Fitting an antibody to a WYL domain-containing protein

The surface covered by this antibody was largely helical, a patch of hydrophobic side chains bordered by charged ones, with the start of the chain alongside. It belonged to a WYL domain-containing protein from Chryseobacterium. All structures and binding outcomes described here were computational estimates, and none was measured.

Target sequence, possibly a single domain: MKKDFYLTRYALIIKRLESSPATYSQLEDYLLNSFEFQDAGIKSYSIRTLQRDIREISDLFNLSIHNKKKGDNRYYIESRPTMEVDEYNQKQPQQEKD

Starting antibody Fv: VH: QVQLQESGPGLVAPSQSLSITCTVSGFSLTDYSVNWVRQPPGKGLEWLGMIRSGGNTPYNSALKSRLSISKDNSKSQVFLKMNSLHTDDTARYYCARSELMVFDYWGQGTTVTVSS VL: DIVLTQSPASLSASVGETVTITCRASGNVYNFLAWYQQKQGKSPQLLVYYANFLLDGVPSRFSGSGSGTQYSLKINSLQPDDFGSYYCQHILDYPYTFGGGTKLEIK

Co-folded model of the target and the binder:
């Protein structure tokens, strides 16, 4: 079942953001200090991986994680909004799947 | 073949301590976590805590003051100790392997009765 | 701590029927929910993880569904071997609590 570590990573991201918005550096620090990452021997977590994870979380959990537009780059959870453009993109044939 | 086997004292007096050993085979304790779960007679399952492959031990907060989980990787053994026993601690105690998030293999469980 | 409330607490059904067991969480568990079967006198066995993924070797007549705070286990075409107790469990954050269980009796 080690192939499912990404689900554990997603749970940690969600748990962290449920408490408060976070920057990439705060998310990185939270993940790398978690028991789960330490047990797996994972020593890094890139912003590129975070951006991929955000997309996957949106697809899997029917919720959205956004950056704050004012440039402090804090991520926060928003319940599934009425995302007319994003919803249309999700309904197209999944040529954008990872 | 993955197996877990609990071994415990059977009968213990109130206020004493409980010690249960989970002996595992077919996998390494450096690769997997082991959880402790109990089930009082006729009742549901209660997660007690775990020891992760790296040695960290999250506990059920309600029981944390009385619980200690440890392991010996070379002997493939995980240990549960519970202090200050009450009759309410009478239950079948299971150890269960987890890989990340789910408990895929369970021992048979061992019954512990706390009675005078 | 997230509390899981299962319903019904017990139910009886005939072989061949379809049954649904529900699990309600006191907070969103984001599909980090598993289902276990416990036959009388035996240890629990994993059936479903991540709300809707069936463990290899589990019959396809079992299925999990749900999201948010509401989850279900459905058993189609009930067989005699299916009687016992069923438990949901969340694994989002510690403690990894279980539901109270549903006892399924087959007529």
């Amino acid at each position: 079942m080690k192939k499912d570590f990404y689900l554990t990573r997603y749970a940690l991201i969600i748990k962290r953001l449920e408490s408060s918005p976070a920057t990439y550096s705060q998310l990185e620090d939270y993940l790398l200090n978690s028991f789960e990452f330490q047990d797996a021997g994972i020593k890094s977590y890139s912003i590129r991986t975070l951006q991929r994870d955000i997309r996957e979380i949106s697809d899997l959990f029917n919720l959205s994680i956004h950056n704050k537009k004012k440039g402090d780059n804090r991520y926060y959870i928003e319940s599934r909004p009425t995302m007319e453009v994003d919803e249309y993109n999700q309904k197209q044939p999944q040529q954008e799947k990872d | 073949q993955v197996q877990l086997q609990e071994s415990g004292p059977g009968l213990v007096a109130p206020s004493q301590s409980l010690s249960i050993t989970c002996t595992v085979s077919g996998f390494s304790l450096t690769d997997y976590s082991v959880n402790w779960v109990r089930q009082p007679p006729g009742k549901g399952l209660e997660w007690l805590g775990m020891i992760r492959s790296g040695g960290n031990t999250p506990y059920n907060s309600a029981l944390k003051s009385r619980l200690s989980i440890s392991k010996d990787n070379s002997k493939s053994q995980v240990f549960l100790k519970m202090n200050s026993l009450h009759t309410d601690d009478t239950a079948r105690y299971y150890c269960a392997r987890s890989e990340l998030m789910v408990f895929d293999y369970w021992g048979q469980g061992t019954t512990v009765t706390v009675s005078s | 701590d997230i509390v899981l409330t299962q319903s019904p607490a017990s139910l009886s059904a005939s072989v061949g029927e379809t049954v649904t067991i529900t699990c309600r969480a006191s907070g969103n568990v984001y599909n980090f929910l598993a289902w276990y079967q416990q036959k009388q006198g035996k240890s629990p066995q994993l059936l479903v993880y991540y709300a809707n993924f069936l463990l290899d070797g589990v019959p396809s007549r079992f299925s999990g569904s749900g999201s948010g705070t509401q989850y279900s286990l459905k058993i189609n075409s009930l067989q005699p071997d299916d009687f016992g107790s069923y438990y949901c469990q969340h694994i989002l954050d510690y403690p990894y609590t279980f539901g109270g269980g549903t006892k399924l009796e087959i007529k």

Antibody residues carry H: or L: for the heavy or light chain, and target residues have no prefix. Numbering runs sequentially along each chain.

At the start, L:Tyr30, L:Phe32 and L:Tyr50 covered the patch formed by Leu7, Ala11, Ile14, Phe61 and Leu63. Salt bridges joined L:Asp93 to Lys15 and H:Arg52 to Asp39, while the third heavy-chain binding loop, CDR-H3, lay against the target's first few residues. Each candidate was made from the best design so far and compared with it.

The first candidate, L:Leu92→Glu/L:Asp93→His, came out behind the starting design in the prediction. L:Leu92 had only grazed Ala11 and Lys15, but L:Asp93 had paired with the lysine's positive charge. Histidine is mostly neutral and probably could not preserve that bridge, although there was no reliable pose to confirm it.

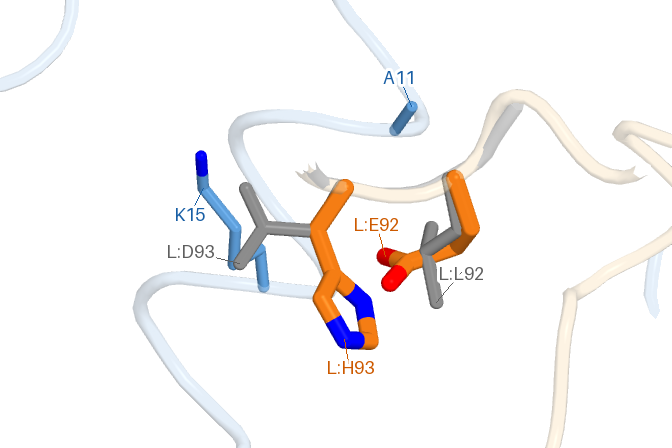
L:Leu92→Glu/L:Asp93→His laid onto the earlier pose near Ala11 and Lys15, with old side chains gray, new ones orange and target residues blue. Only one of the repeated predictions is pictured each time, with dashes for its possible hydrogen bonds; a bond that most other predictions lack is treated as absent in the text.

With H:Glu99→Asp/H:Leu100→Ser/L:Leu92→Phe, predicted binding was stronger, and this became the best design so far. L:Phe92 lay against Ala11, Ile14, Lys15 and Glu18 and made a backbone hydrogen bond to Lys15, apparently filling space the leucine had left open. H:Ser100 traded packing on Asp4 and Phe5 for a hydrogen bond to Thr8, while the shorter H:Asp99 kept Met1 but lost Lys2. No mutation could be credited alone.

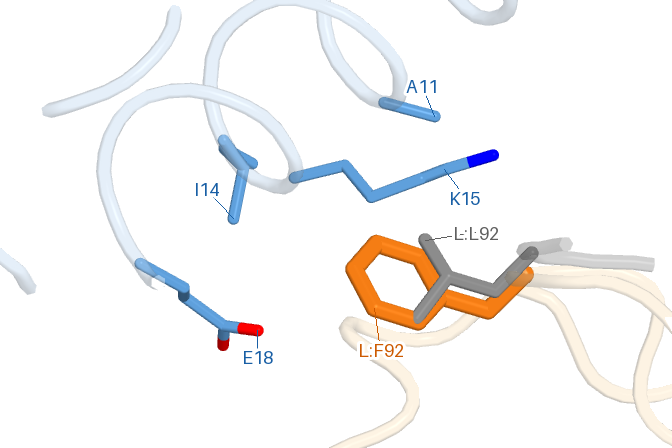
L:Leu92→Phe beside Ala11, Ile14, Lys15 and Glu18.

Next came H:Arg52→Leu/L:Tyr50→Asn/L:Tyr94→Asp, which weakened predicted binding. The pose was uncertain, but leucine could not replace the arginine's salt bridge to Asp39, and asparagine offered Leu7 and Phe61 less surface than tyrosine had. L:Asp94 may also have brought an unwelcome negative charge near Glu36.

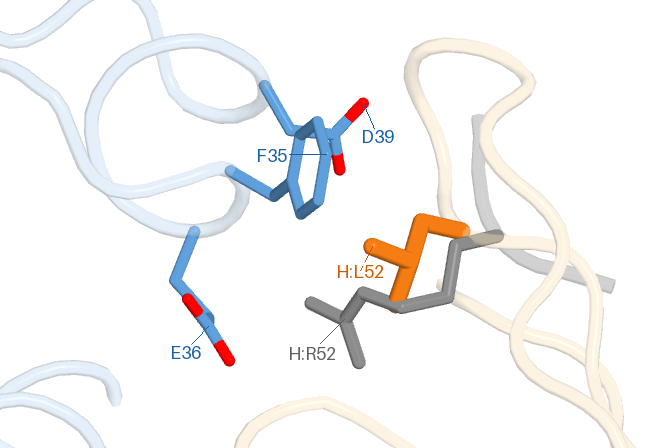
H:Arg52→Leu with Phe35, Glu36 and Asp39.

The pair H:Arg52→Lys/L:Phe92→Leu fell behind in the prediction and could not be placed with confidence. Lysine kept the charge but lacked arginine's flat, hydrogen-bonding tip, which may have suited Phe35, Glu36 and Asp39. Restoring leucine also removed the ring beside Ala11 and Ile14, so either mutation could have been responsible.

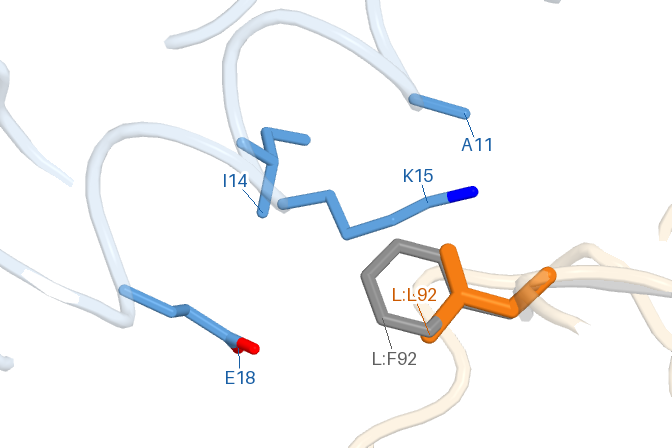
L:Phe92→Leu laid onto the earlier pose, with Ala11, Ile14, Lys15 and Glu18.

For H:Ser53→Asp/H:Ser100→Pro/L:Tyr30→Arg, predicted binding was much weaker, with no dependable pose. H:Ser53 had only brushed Asp39, but proline removed the serine hydroxyl available to Thr8. L:Tyr30 had covered Ile14, Phe61 and Leu63 while hydrogen-bonding to Glu18. Arginine might have suited the glutamate, but was probably a poor match for those hydrophobic neighbours.

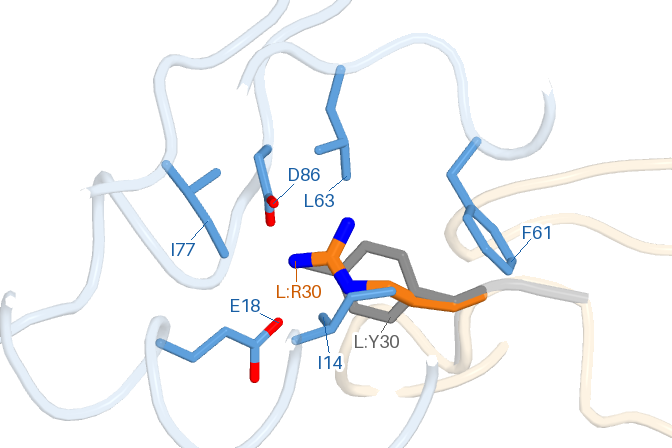
L:Tyr30→Arg overlaid on the earlier pose near Ile14, Glu18, Phe61 and Leu63.

The candidate H:Ser100→Thr/L:Phe32→Asp came out far behind in the prediction. L:Phe32 had rested on Leu7, Ala11 and Phe61, where burying a charge would probably be costly. Threonine retained a hydroxyl for Thr8 and looked the milder change, though without a trustworthy structure its extra methyl group remained a suspect.

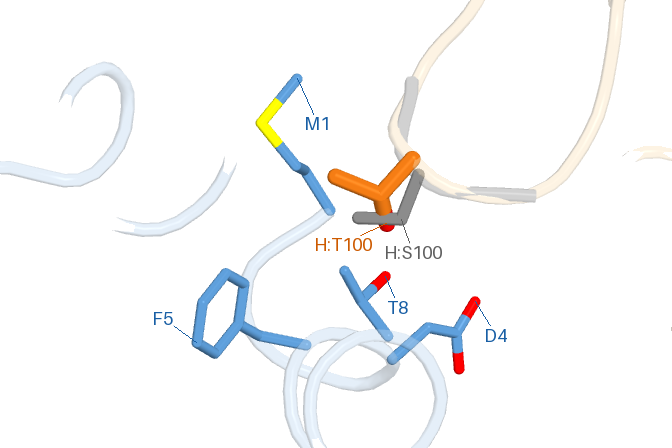
H:Ser100→Thr placed on the earlier pose beside Met1, Asp4, Phe5 and Thr8.

Combining L:Tyr50→His/L:Phe92→Tyr made predicted binding much weaker and left the pose unresolved. Both positions stayed aromatic, but histidine offered Leu7 and Phe61 a smaller, more polar ring, and tyrosine added a hydroxyl that may not have fitted near Ala11 and Ile14. Keeping a ring at each position was evidently not enough.

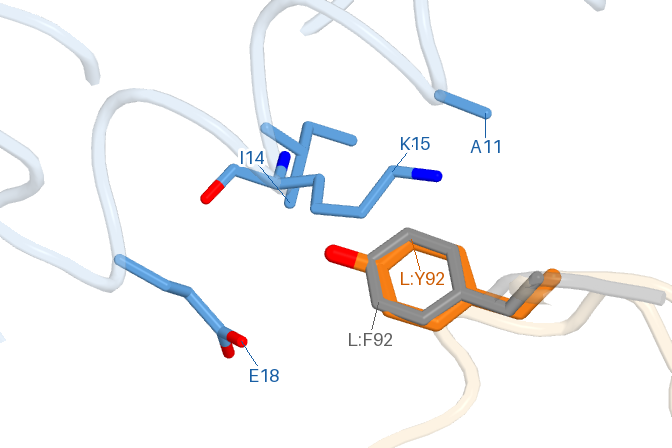
L:Phe92→Tyr with Ala11, Ile14, Lys15 and Glu18.

After L:Asn28→Glu/L:Phe32→Gln, the antibody was far behind in the prediction, with no reliable pose. L:Asn28 had made no consistent contact, so suspicion fell on the ring lost from Leu7, Ala11 and Phe61. Both charged and neutral polar replacements for L:Phe32 had now accompanied large losses, suggesting a need for hydrophobic surface there.

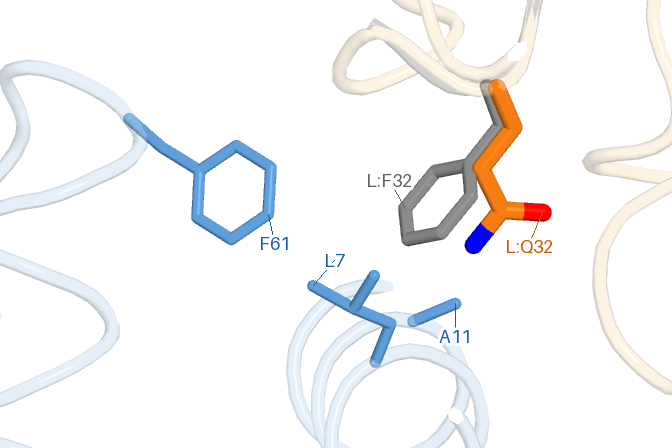
L:Phe32→Gln superimposed on the earlier pose, with Leu7, Ala11 and Phe61.

The mutations H:Gly54→Ser/H:Pro58→Tyr/L:Phe92→Tyr gave much weaker predicted binding. The glycine's backbone had hydrogen-bonded to Asp39 and the proline had touched Phe35, but the new contacts could not be established. L:Tyr92 had now appeared in another large loss, which counted against its hydroxyl without isolating it.

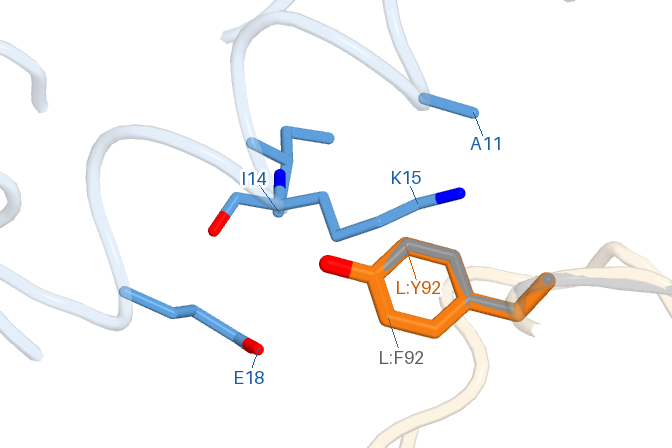
L:Phe92→Tyr laid onto the earlier pose beside Ala11, Ile14, Lys15 and Glu18.

With H:Tyr32→Ile/L:Tyr30→Gly/L:Phe92→Leu, the prediction put the candidate far behind and offered no firm pose. H:Tyr32 had scarcely reached Met1, whereas both light-chain rings had pressed against Ile14 and Glu18. Removing one side chain and shrinking the other probably uncovered that stretch of helix.

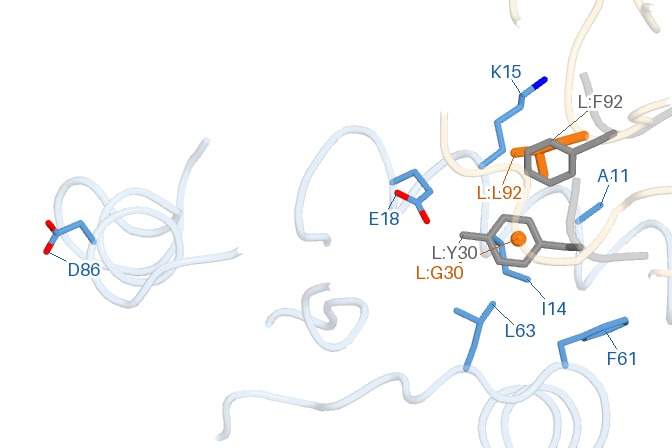
L:Phe92→Leu and L:Tyr30→Gly with Ala11, Ile14, Lys15, Glu18, Phe61 and Leu63.

The pair H:Ser53→Asp/H:Pro58→Lys came out ahead in the prediction and was carried forward. Local contacts did not explain why: H:Lys58 touched Phe35 as proline had, and H:Asp53 sat near the like charge of Asp39. However, the pose shifted, giving Asp39 hydrogen bonds from the H:Gly55 backbone and from both the backbone and side chain of H:Asn56. These may have outweighed losing the L:Tyr30 hydrogen bond to Glu18 and the L:Phe32 contact with Leu7.

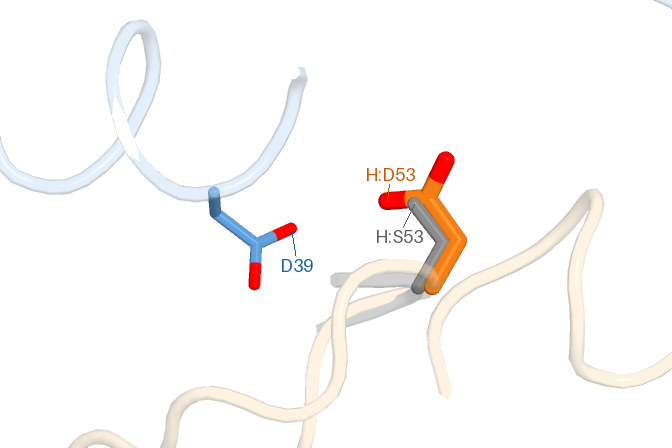
H:Ser53→Asp near Asp39, with the old antibody laid onto the new pose.

Next, H:Gly54→Ser/H:Met101→Asn/L:Phe53→Lys left predicted binding much weaker and the pose in doubt. H:Met101 had leaned on Thr8, and a shorter, polar asparagine may have lost that packing. L:Phe53 had no regular target partner, while the effect of replacing the glycine beside Asp39 could not be separated from the rest.

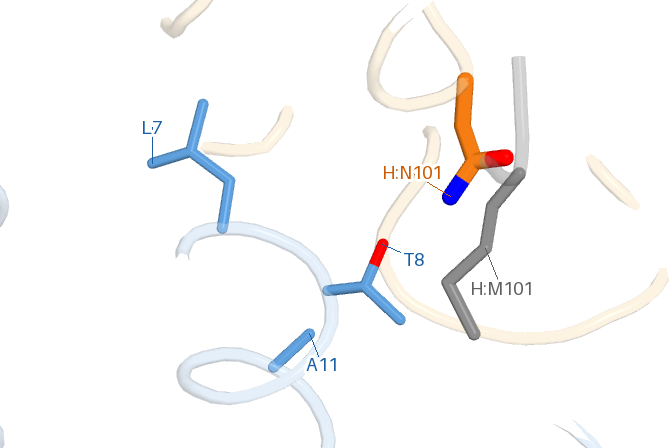
H:Met101→Asn beside Leu7, Thr8 and Ala11.

The candidate H:Tyr32→Asp/H:Arg52→Asn/L:Tyr30→Met finished far behind in the prediction. No convincing pose emerged, but the likely costs were the arginine's salt bridge to Asp39 and the fit of the L:Tyr30 ring over Ile14, Glu18 and Leu63. H:Tyr32 had only skimmed Met1 and Lys2.

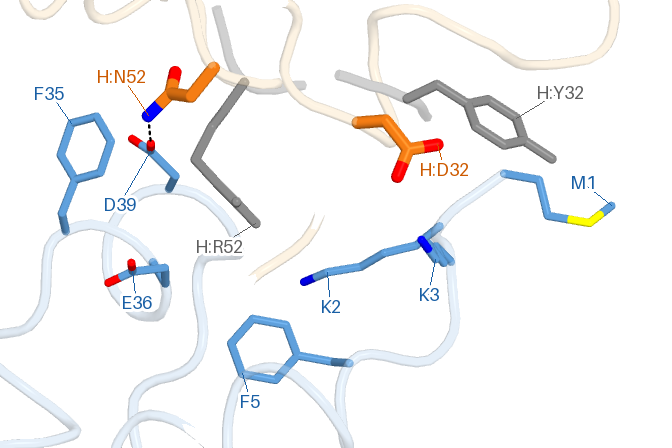
H:Arg52→Asn and H:Tyr32→Asp with Met1, Lys2, Lys3, Phe35, Glu36 and Asp39.

For H:Gly54→Ser/L:Asp93→Glu, predicted binding was much weaker. Despite keeping the charge, the longer L:Glu93 lost the salt bridge and hardly met Lys15, suggesting that length mattered there. H:Ser54 hydrogen-bonded to Asp39 in place of the glycine backbone, but the pose moved. The backbone bonds from H:Gly55 and H:Asn56 to Asp39 disappeared, as did H:Arg52's packing against Glu36.

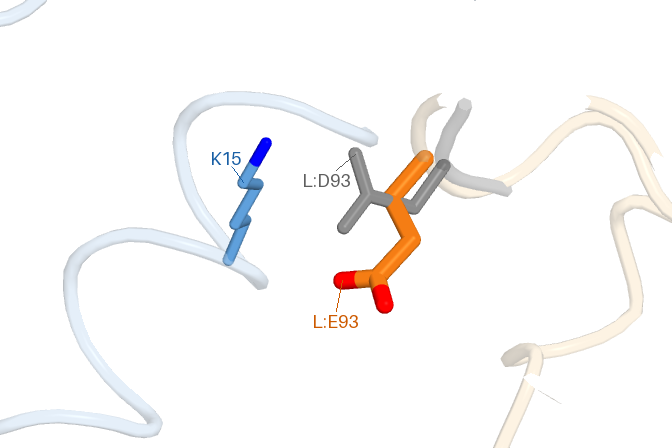
L:Asp93→Glu next to Lys15.

Introducing H:Tyr32→Trp/H:Asn56→Tyr/H:Ser100→Leu put the antibody far behind in the prediction. The tryptophan reached Lys3, but H:Tyr56 lost the side-chain hydrogen bond to Asp39, and H:Leu100 gave up bonds to Thr8 and the Asp4 backbone without finding a steady contact. Elsewhere, H:Arg52 approached the like-charged Lys2, H:Lys58 left Phe35 and L:Phe92 lost its backbone bond to Lys15. Added bulk seemed a poor exchange for these polar contacts.

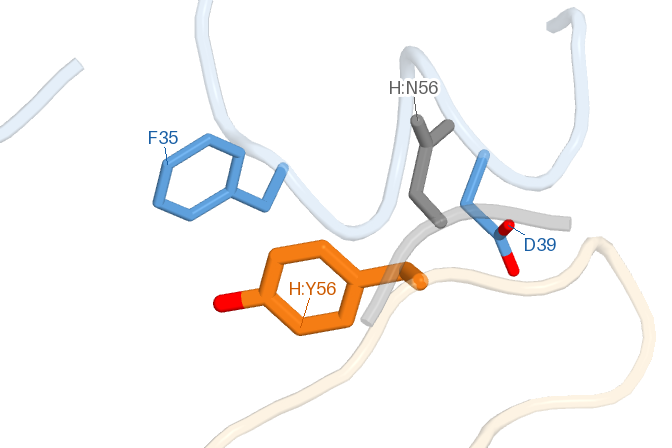
H:Asn56→Tyr with Phe35 and Asp39.

With H:Asn56→Ser/H:Asp99→Tyr, predicted binding was stronger, giving a new best design so far. The compact serine preserved the asparagine's packing on Phe35 and its hydrogen bonds to Asp39. H:Asp99 had only grazed Lys2 and Asp4, whereas tyrosine settled against Lys3 and Asp4. Adding surface while removing a negative charge near Asp4 plausibly helped, though the mutations were not tested apart.

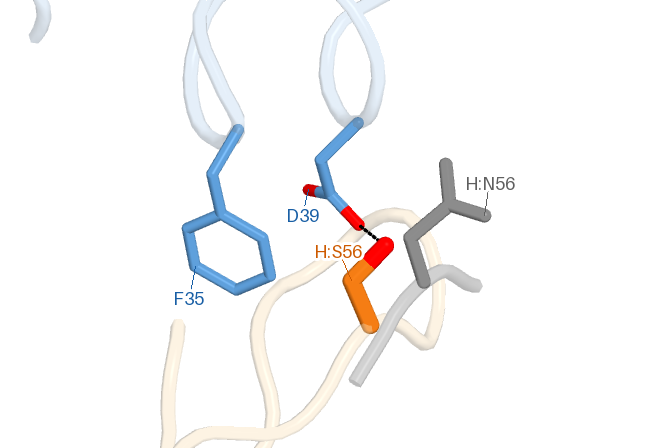
H:Asn56→Ser with Phe35 and Asp39.

The combination H:Gly54→Ser/H:Met101→Leu/H:Val102→Leu came out far ahead in the prediction and was kept. Where methionine had touched Thr8, H:Leu101 nestled against Asp4 and Leu7 and made a backbone hydrogen bond to Asp4, while H:Leu102 just reached Met1. The pose shifted, adding hydrogen bonds from H:Ser33 and H:Ser98 to Asp4 and from H:Tyr99 to the Met1 backbone. H:Arg52 lost its packing on Phe35, Glu36 and Asp39. H:Ser54 bonded to Asp39, as it had in a losing candidate, so the gain more plausibly came from reseating CDR-H3.

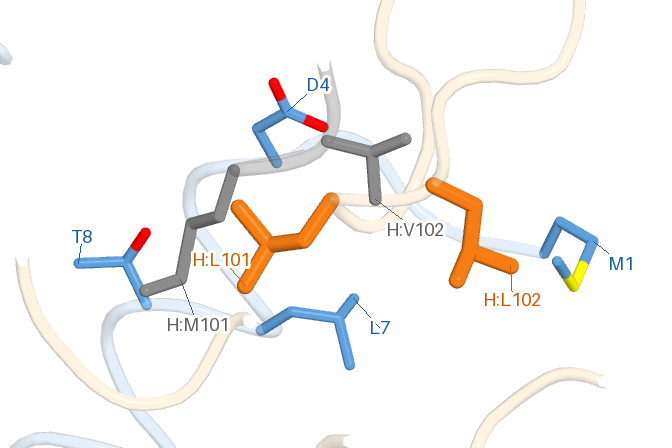
H:Met101→Leu/H:Val102→Leu with Met1, Asp4, Leu7 and Thr8.

That candidate was the best overall, with a confidently modelled interface and much stronger predicted binding than the start. It carried H:Ser53→Asp/H:Gly54→Ser/H:Asn56→Ser/H:Pro58→Lys in CDR-H2, H:Glu99→Tyr/H:Leu100→Ser/H:Met101→Leu/H:Val102→Leu in CDR-H3, and L:Leu92→Phe.

Final sequence: VH: QVQLQESGPGLVAPSQSLSITCTVSGFSLTDYSVNWVRQPPGKGLEWLGMIRDSGSTKYNSALKSRLSISKDNSKSQVFLKMNSLHTDDTARYYCARSYSLLFDYWGQGTTVTVSS VL: DIVLTQSPASLSASVGETVTITCRASGNVYNFLAWYQQKQGKSPQLLVYYANFLLDGVPSRFSGSGSGTQYSLKINSLQPDDFGSYYCQHIFDYPYTFGGGTKLEIK

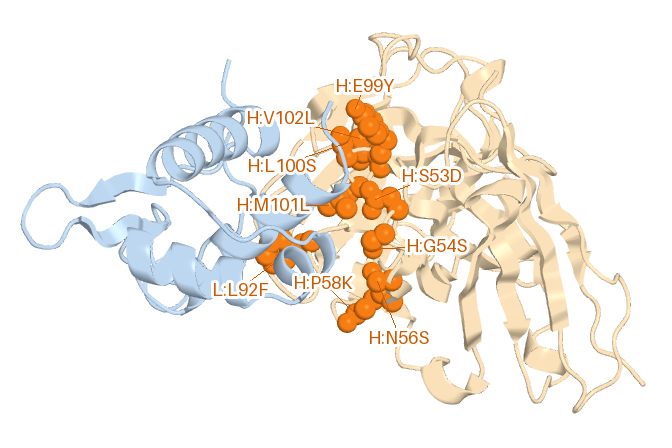
The whole final complex, with the target pale blue, the antibody pale orange and side chains that differ from the start as orange spheres.

Against this target, the predictions favored aromatic cover for the hydrophobic patch: L:Tyr30 on Ile14 and Leu63, L:Phe32 on Ala11 and Phe61, L:Tyr50 on Leu7, Leu60 and Phe61, and L:Phe92 on Ala11 and Ile14. Beside them, they favored the short acid L:Asp93 for Lys15. Small hydrogen-bonding groups suited the target's aspartates, with H:Ser54 and H:Ser56 at Asp39, and H:Ser33, H:Ser98 and the backbones of H:Ser100 and H:Leu101 at Asp4. H:Tyr99 covered the start of the target chain, H:Asp31 paired with Lys3, and H:Leu101 supplied hydrophobic contact with Leu7.

The predictions argued against stripping the light-chain rings or making them more polar, lengthening or neutralizing L:Asp93, and putting bulky residues at heavy-chain positions 56 and 100. Every candidate replacing H:Arg52 also fell behind, although its packing was gone in the final pose. Because mutations always came in groups, these preferences remained inferences, and context mattered: H:Gly54→Ser appeared in several large predicted losses and also in the best design.